The binder, a nanobody, covers a surface formed mainly by the C-terminal part of molybdopterin-guanine dinucleotide biosynthesis protein B from Rhodospirillales: a short strand, the last helix and nearby loops. All structures here are modelled, so every effect on binding is a prediction rather than a measurement.

Target sequence: MRIIGIVGPSGSGKTSLLKLLIPELARRGLRVATVKHSHHGAQPDGPGDPGFEARAAGAVASLVAGPERWIKVCQESVGDEPSLNDVLARLTGADLVLIEGFKRYPHPKIEVHRPSHGRDPLWPTDASVVAVASDAPSLSGLDRPLLALGDIGAVADFLLTHCGFA

Starting nanobody: QVKLQQSGGGLVQPGGSLRLSCAASESISSFNAMGWYRQAPGNQRELVATIFSGGTTNYADSVKGRFTISRDNAKNTVYLQMNNLEPGDTAVYYCNLGYTTSRGRWLSYWGQGTQVTVSS

Computed backbone of the complex, before any changes:
Amino acid sequence: MRIIGIVGPSGSGKTSLLKLLIPELARRGLRVATVKHSHHGAQPDGPGDPGFEARAAGAVASLVAGPERWIKVCQESVGDEPSLNDVLARLTGADLVLIEGFKRYPHPKIEVHRPSHGRDPLWPTDASVVAVASDAPSLSGLDRPLLALGDIGAVADFLLTHCGFA
Amino acid sequence: QVKLQQSGGGLVQPGGSLRLSCAASESISSFNAMGWYRQAPGNQRELVATIFSGGTTNYADSVKGRFTISRDNAKNTVYLQMNNLEPGDTAVYYCNLGYTTSRGRWLSYWGQGTQVTVSS
Repeated sequence: MRIIGIVGPSGSGKTSLLKLLIPELARRGLRVATVKHSHHGAQPDGPGDPGFEARAAGAVASLVAGPERWIKVCQESVGDEPSLNDVLARLTGADLVLIEGFKRYPHPKIEVHRPSHGRDPLWPTDASVVAVASDAPSLSGLDRPLLALGDIGAVADFLLTHCGFA
Repeated sequence: QVKLQQSGGGLVQPGGSLRLSCAASESISSFNAMGWYRQAPGNQRELVATIFSGGTTNYADSVKGRFTISRDNAKNTVYLQMNNLEPGDTAVYYCNLGYTTSRGRWLSYWGQGTQVTVSS
């Protein structure tokens, strides 16, 4: 199971890139899973739902199983955020995991950078950034691959090479 | 078009050292990323080390402190110095050199592969 991070500020186009990249990687025969670090926790359900009510009543976990999918929600009793390794251990059957967040971890990352947004890029101070996807035709001082953000095939080609699939 | 000729490798005892070479038919200053990969029998190919055009390096956790990627632009060659070799380092090693075109497309080239065998 290979991993790659997608990093960049909110509004940089990370979600849009993922929405195009996942189907493209799937078309190339990869089973893709995703991980996202959320600052506000993970709440896929709400009041009135059986799993939510059970956890609100003190259950340490709930699982709702349906004909096409299931959802498990676990309450962590220790109060510490899970590590990236803990999260990855819960994913099986994937060839590639796309990771949003966990920026402090040393896994390889593609940075989404749009210079017009006025945010500082990560790559000058982060060697784990192995490529930059941008809408700019060049980035001053960039010593790593620059990928056209609008060319999903180019992003996929780089990922397959870098992760060792192609 | 671009040809990569690998050399080095072979049989070595645990704790030994080898240096792999990857000579390019064109200037290596044209490439944005240069790397070494390895594939053990029954496994998928994995990244070992990368060096970028500016000299920044990145290593897989399993080889940090033991392997060193470097380059010699005058000889158009990328190297992998492998020290303190372990049986788990046994694999076919491949170099890959790549660049982004002016239109933002990624192109890369693979060497032919070099066997490294670590056995007692």

Numbering is sequential along each chain, not by an antibody scheme. Each round mutates the working design, the best nanobody so far, and its mutations carry forward only if the variant outperforms it.

## Round 1

Glycine 54 to threonine and asparagine 58 to arginine both alter the binder's CDR2 loop. Gly54 grazes target Asp143, and Asn58 hydrogen-bonds to the backbone of target Ala127. The variant scores far below the starting design and has no reliable pose. Arginine may be too long to replace that bond, though either mutation could be responsible.

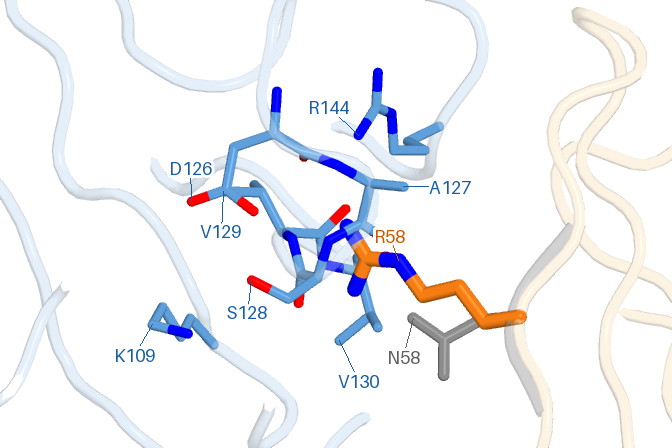
Asparagine 58 to arginine, overlaid on the earlier pose near target Ala127, Ser128 and Val130, with the old side chain gray, the new one orange and target residues blue. The close-ups each come from a single predicted structure, whose polar contacts are dashed; the text counts only contacts that most of the models share.

## Round 2

Glycine 55 to glutamate and serine 108 to glycine replace residues that lightly touch target Asp143 and Thr161, respectively. The modelled interaction gets weaker. Neither new residue holds a steady contact, and binder Trp106 loses its packing against target Asp157. Repulsion from Asp143 or a looser CDR3 loop might contribute.

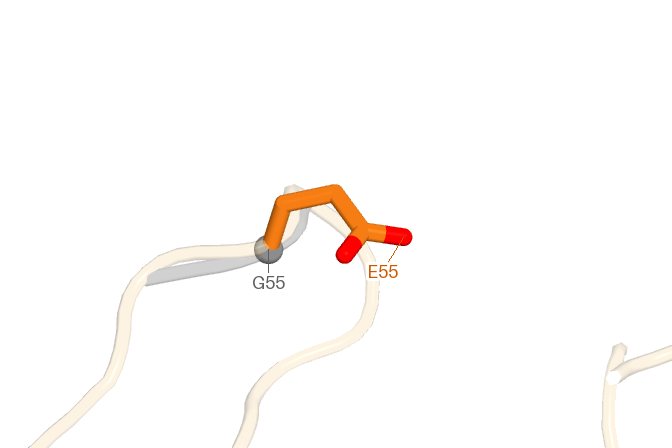
Glycine 55 to glutamate, with no target residue close enough to draw.

## Round 3

Serine 30 to arginine changes a CDR1 residue with no lasting target contact. The variant scores about level with the working design. Arg30 also stays clear of the target, which probably explains the tolerance, although binder Trp110 loses its hydrogen bond to the backbone of target Ala166.

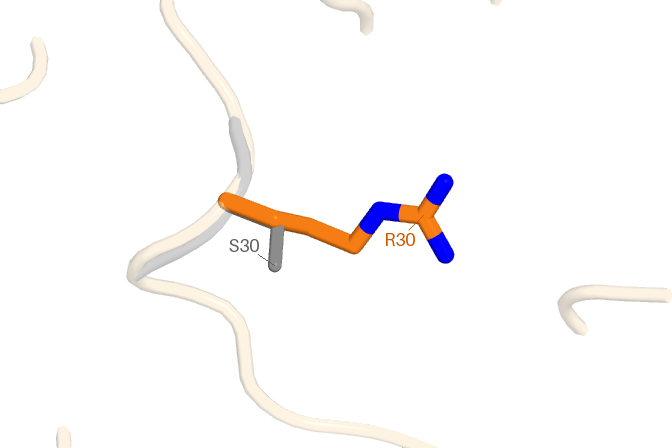
Serine 30 to arginine, with no target residue within drawing range.

## Round 4

Threonine 100 to serine and arginine 103 to serine both fall in CDR3. Thr100 packs against target Leu146 and hydrogen-bonds to its backbone, while Arg103 brushes target Ala148. The pair outperforms the working design in silico and is carried forward.

Both serines preserve those contacts, and binder Gln44 gains packing against target Phe165. Threonine's methyl group appears dispensable at this strand, but the gain cannot be assigned to either mutation.

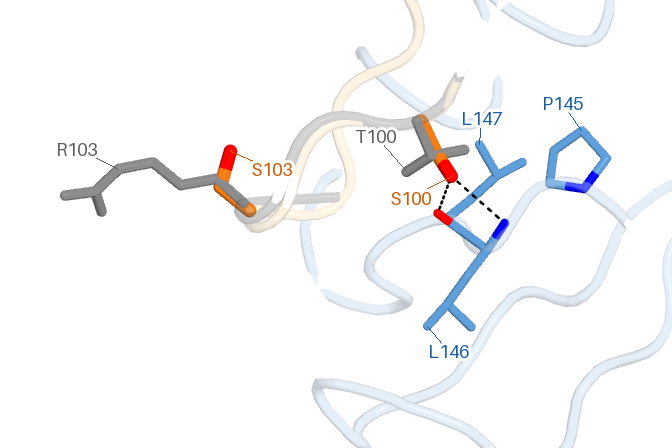
Threonine 100 to serine and arginine 103 to serine, with target Pro145, Leu146 and Leu147.

## Round 5

Tryptophan 106 to tyrosine exchanges the CDR3 ring that lies against target Pro145 and the helix residues Asp157 and Phe158. The modelled interaction is essentially unchanged, so tryptophan stays. Tyr106 contacts target Pro145, Phe158 and Thr161, while several contacts elsewhere rearrange. A smaller aromatic ring seems sufficient for this largely nonpolar patch.

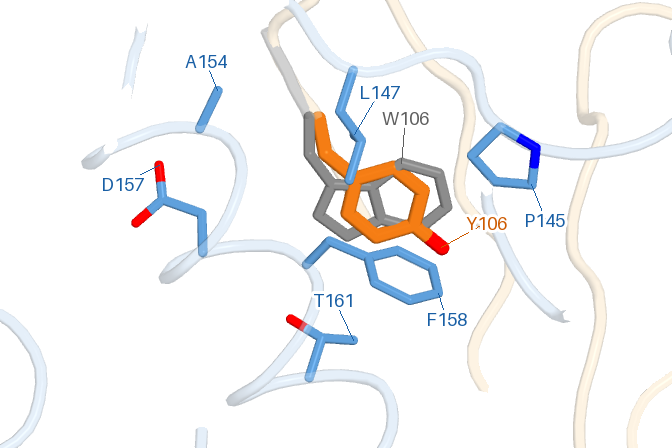
Tryptophan 106 to tyrosine among target Pro145, Asp157, Phe158 and Thr161.

## Round 6

Serine 100 to glycine now accompanies tryptophan 106 to tyrosine. Ser100 bonds to the backbone of target Leu146, and Trp106 rests on target Pro145, Asp157 and Phe158. This variant heavily underperforms in silico and cannot be placed with confidence. Since the tyrosine alone is tolerated, glycine is the likely cause, perhaps through loss of the hydroxyl or added loop flexibility.

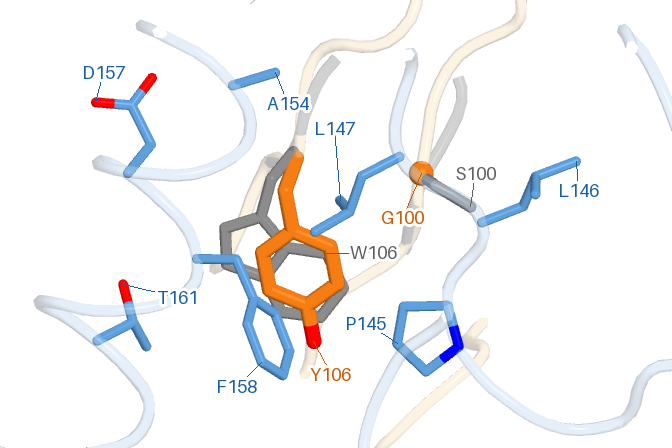
Tryptophan 106 to tyrosine and serine 100 to glycine, overlaid on the earlier pose beside target Pro145, Leu146 and Phe158.

## Round 7

Asparagine 58 to glutamate replaces the side chain bonded to the backbone of target Ala127. The result is far below the working design, with no dependable pose. Asparagine's amide can donate a hydrogen bond to a backbone carbonyl, whereas the longer, negatively charged glutamate cannot, which plausibly explains the loss.

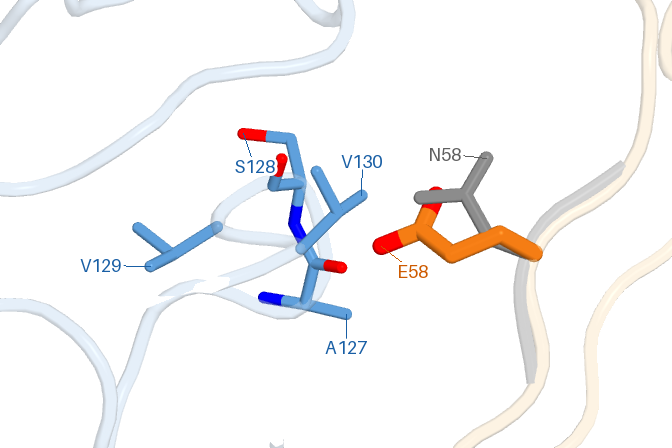
Asparagine 58 to glutamate, overlaid on the earlier pose near target Ala127 through Val130.

## Round 8

Serine 100 to glycine is paired with serine 103 to valine. Ser100 packs against and bonds to target Leu146, while Ser103 only skims target Ala148. The modelled interaction gets much weaker, and the pose is uncertain. The glycine shared with round 6 is the main suspect, though valine may contribute.

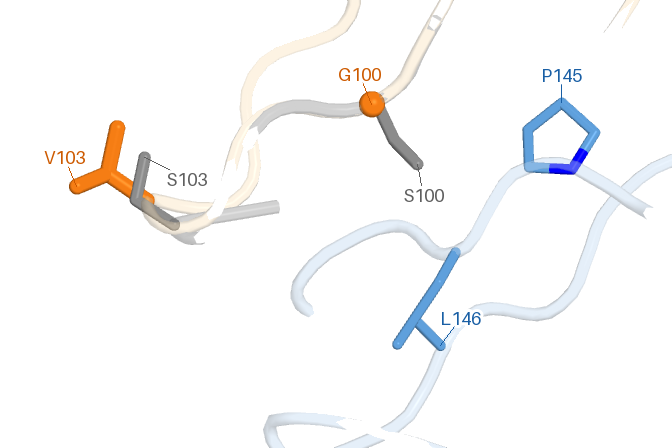
Serine 100 to glycine and serine 103 to valine, overlaid on the earlier pose by target Pro145 and Leu146.

## Round 9

Threonine 57 to alanine trims a CDR2 residue in marginal contact with target Ala127. The variant scores above the working design and replaces it.

Ala57 makes no steady contact itself. Binder Asn32 gains packing against target Arg144, and binder Ser100 against target Pro145, while binder Gln44 and Phe52 release target Phe165 and Pro145, respectively. The benefit is probably indirect, perhaps a small adjustment in how the loops sit.

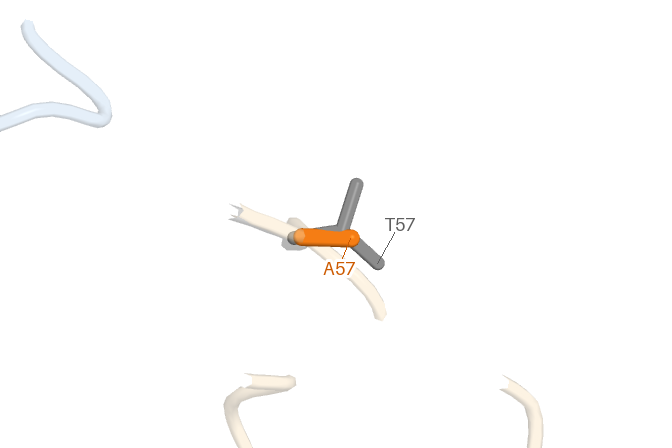
Threonine 57 to alanine, with no target residue near enough to show.

## Round 10

Serine 53 to glycine and asparagine 58 to aspartate alter CDR2 residues that hydrogen-bond to the backbones of target Asp143 and Ala127, respectively. In silico the variant underperforms by a wide margin, yielding no trustworthy pose. Each mutation removes a side-chain hydrogen-bond donor, so either could account for this.

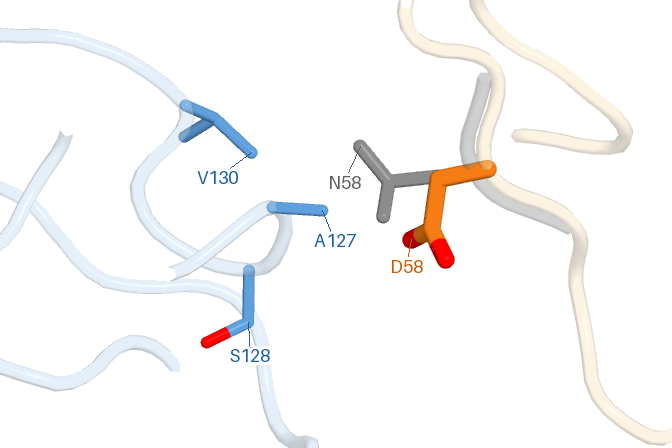
Asparagine 58 to aspartate, overlaid on the earlier pose near target Ala127, Ser128 and Val130.

## Round 11

Asparagine 32 to arginine comes with arginine 105 to asparagine. In CDR1, Asn32 lies against target Arg144 and Pro145, and in CDR3, Arg105 forms a salt bridge with target Asp151. The variant scores far below the working design, and its placement is unresolved. Positive charge beside Arg144 and removal of the salt bridge are both plausible costs.

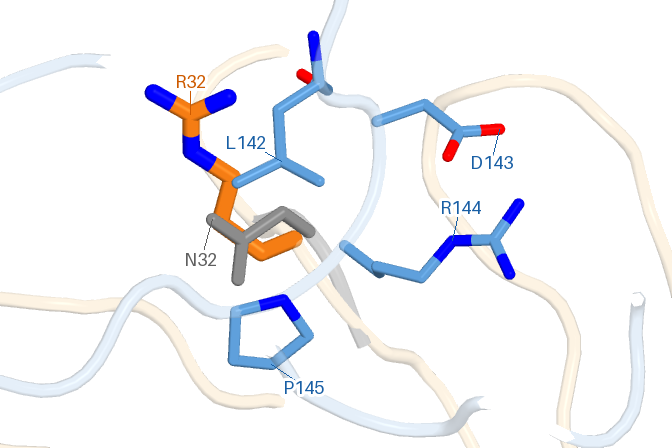
Asparagine 32 to arginine, overlaid on the earlier pose beside target Leu142 through Pro145.

## Round 12

Asparagine 96 to tryptophan enlarges a residue at the base of CDR3 that just reaches target Thr161. The modelled interaction becomes much weaker.

Trp96 packs against Thr161, and the binder's framework gains contacts with target Cys163 and Met1. However, binder Asn32 loses its packing against target Arg144, as does binder Ser100 against target Pro145. Bulk against the helix may lever the binder away from that target loop.

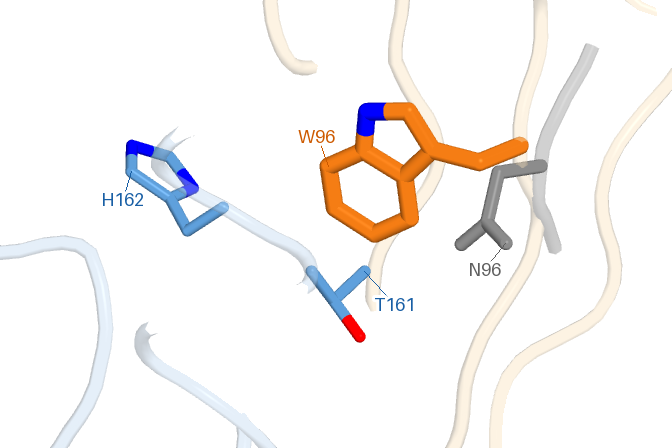
Asparagine 96 to tryptophan beside target Thr161 and His162.

## Round 13

Glycine 54 to phenylalanine and serine 103 to aspartate change residues in glancing contact with target Asp143 and Ala148, respectively. The pair underperforms severely in silico. The pose shifts, neither new residue holds a contact, and binder Asn32, Ala33 and Leu47 lose packing against target Arg144, Pro145 and His162, respectively. The CDR2 turn may need glycine, consistent with round 1, but neither round isolates that position.

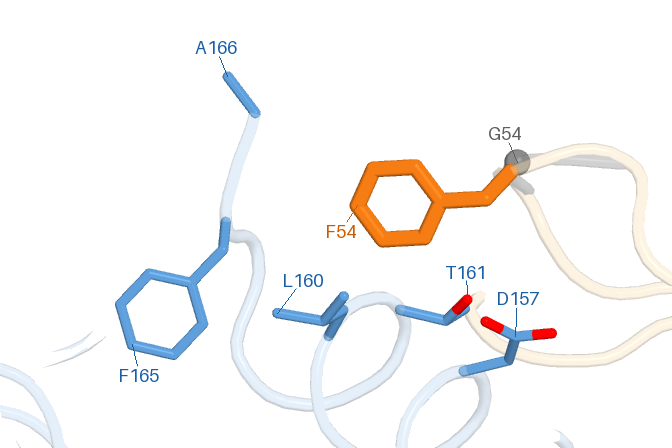
Glycine 54 to phenylalanine, with the old binder overlaid on the new pose near target Asp157, Thr161 and Phe165.

## Round 14

Asparagine 32 to glycine is combined with asparagine 96 to arginine. Asn32 sits against target Arg144 and Pro145, and Asn96 grazes target Thr161. Scoring far below the working design, the variant has no credible pose. A large residue at position 96 may again crowd the helix, and removing the Asn32 side chain could add to the cost.

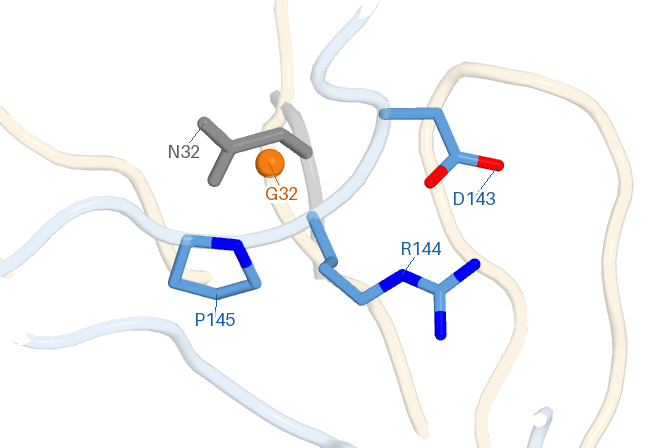
Asparagine 32 to glycine beside target Asp143, Arg144 and Pro145.

## Round 15

The mutations are serine 53 to arginine and serine 100 to glycine. Ser53 bonds to the backbone of target Asp143, while Ser100 bonds to that of target Leu146 and packs against it and Pro145. The modelled interaction weakens sharply, leaving no reliable pose. Losing both hydroxyls is a likely reason, although their separate effects are unknown.

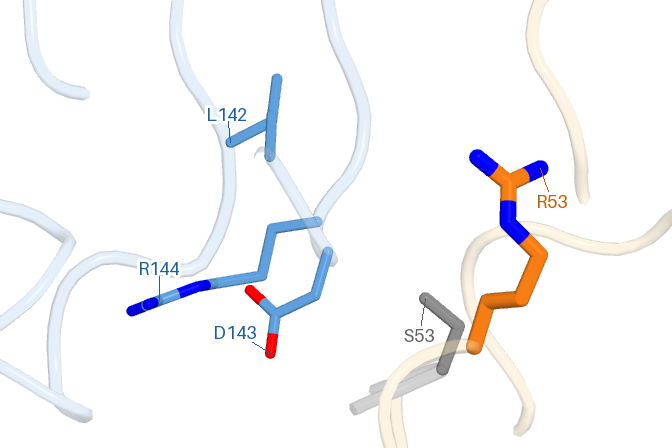
Serine 53 to arginine near target Leu142, Asp143 and Arg144.

## Round 16

Serine 108 to leucine puts a larger, nonpolar side chain where CDR3 lightly touches target Thr161. The variant scores far below the working design.

Binder Leu108 and Trp110 now pack against Thr161, and binder Phe52 regains target Pro145. Meanwhile, binder Tyr37, Ser100 and Trp106 lose packing against target Gly164, Pro145 and Asp157, respectively. As in round 12, added bulk near Thr161 seems to disturb more useful contacts.

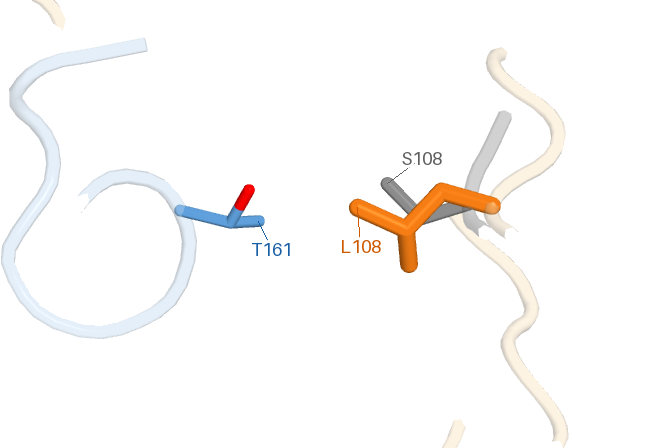
Serine 108 to leucine beside target Thr161.

## Round 17

Methionine 34 to valine joins tryptophan 106 to tyrosine. Met34, in CDR1, has no steady target contact. Trp106 packs against target Pro145, Asp157, Phe158 and Thr161, and hydrogen-bonds to the last of these. The modelled interaction gets stronger, and both mutations enter the working design.

Tyr106 gives up that bond but keeps the packing and adds target Leu147. Binder Asn32 gains a bond to the backbone of target Arg144, and binder Phe52 replaces Thr56 against target Ala127. Val34 stays off the target and may act by adjusting CDR1 from within. Tyrosine alone is neutral in round 5, which hints at a role for valine, but that design also lacks Ala57, so the credit remains uncertain.

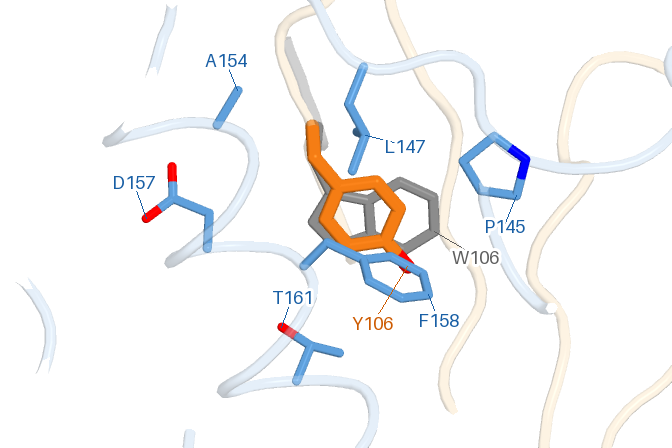
Tryptophan 106 to tyrosine among target Pro145, Leu147, Asp157, Phe158 and Thr161.

## Round 18

Serine 100 to asparagine and tyrosine 106 to asparagine both alter CDR3. Ser100 contacts target Pro145 and Leu146, while Tyr106 spans target Pro145, Leu147 and the helix. The variant greatly underperforms in silico and adopts a different pose.

Asn100 still bonds to the Leu146 backbone, but Asn106 leaves the helix for target Ser138, Leu139, Leu142 and Leu146. A small polar amide probably cannot replace the ring on its nonpolar patch, though the mutations are not separated.

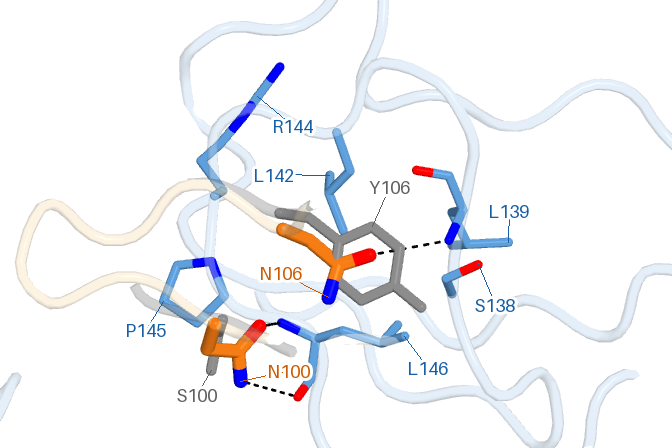
Tyrosine 106 to asparagine and serine 100 to asparagine, with the old binder overlaid on the new pose near target Ser138, Leu139, Leu142 and Leu146.

## What the predictions favor

The best design is the round 17 variant, which scores far above the starting nanobody and has a confidently predicted interface. It carries methionine 34 to valine, threonine 57 to alanine, threonine 100 to serine, arginine 103 to serine and tryptophan 106 to tyrosine.

Final nanobody: QVKLQQSGGGLVQPGGSLRLSCAASESISSFNAVGWYRQAPGNQRELVATIFSGGTANYADSVKGRFTISRDNAKNTVYLQMNNLEPGDTAVYYCNLGYSTSSGRYLSYWGQGTQVTVSS

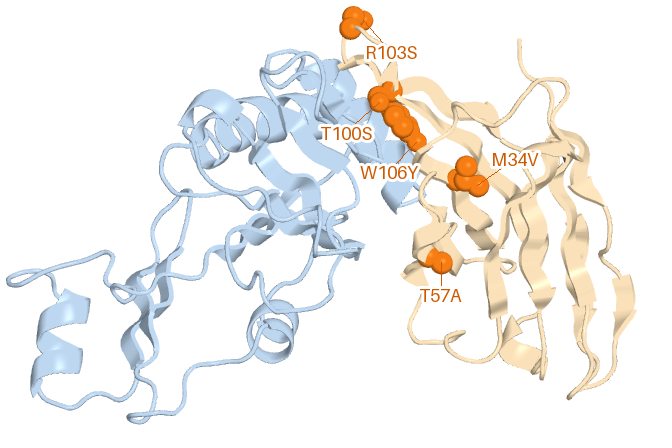
The final complex, with the target pale blue, the binder pale orange and side chains that differ from the start as orange spheres.

The predictions favor a binder that meets the target's exposed backbone with short polar side chains. Binder Asn32, Ser53, Asn58 and Ser100 bond to the backbones of target Arg144, Asp143, Ala127 and Leu146, respectively, with the clearest evidence of importance at positions 58 and 100. Binder Gly104 adds a main-chain bond to target Ala148.

They also favor an aromatic ring, tyrosine or tryptophan, at binder position 106, between target Pro145 and Phe158. Binder Phe52 covers target Val130 and Arg144, and framework residues Tyr37, Arg45, Leu47 and Trp110 hold the target's C-terminal end, although no mutation tests these positions.

The changes to avoid are glycine at binder position 100, charged residues at 58, and bulk at 96 or 108, where extra packing against target Thr161 comes with much weaker predicted binding. The models instead favor keeping the backbone bonds and aromatic packing, with smaller side chains at nearby positions that hardly meet the target, as with alanine at binder position 57.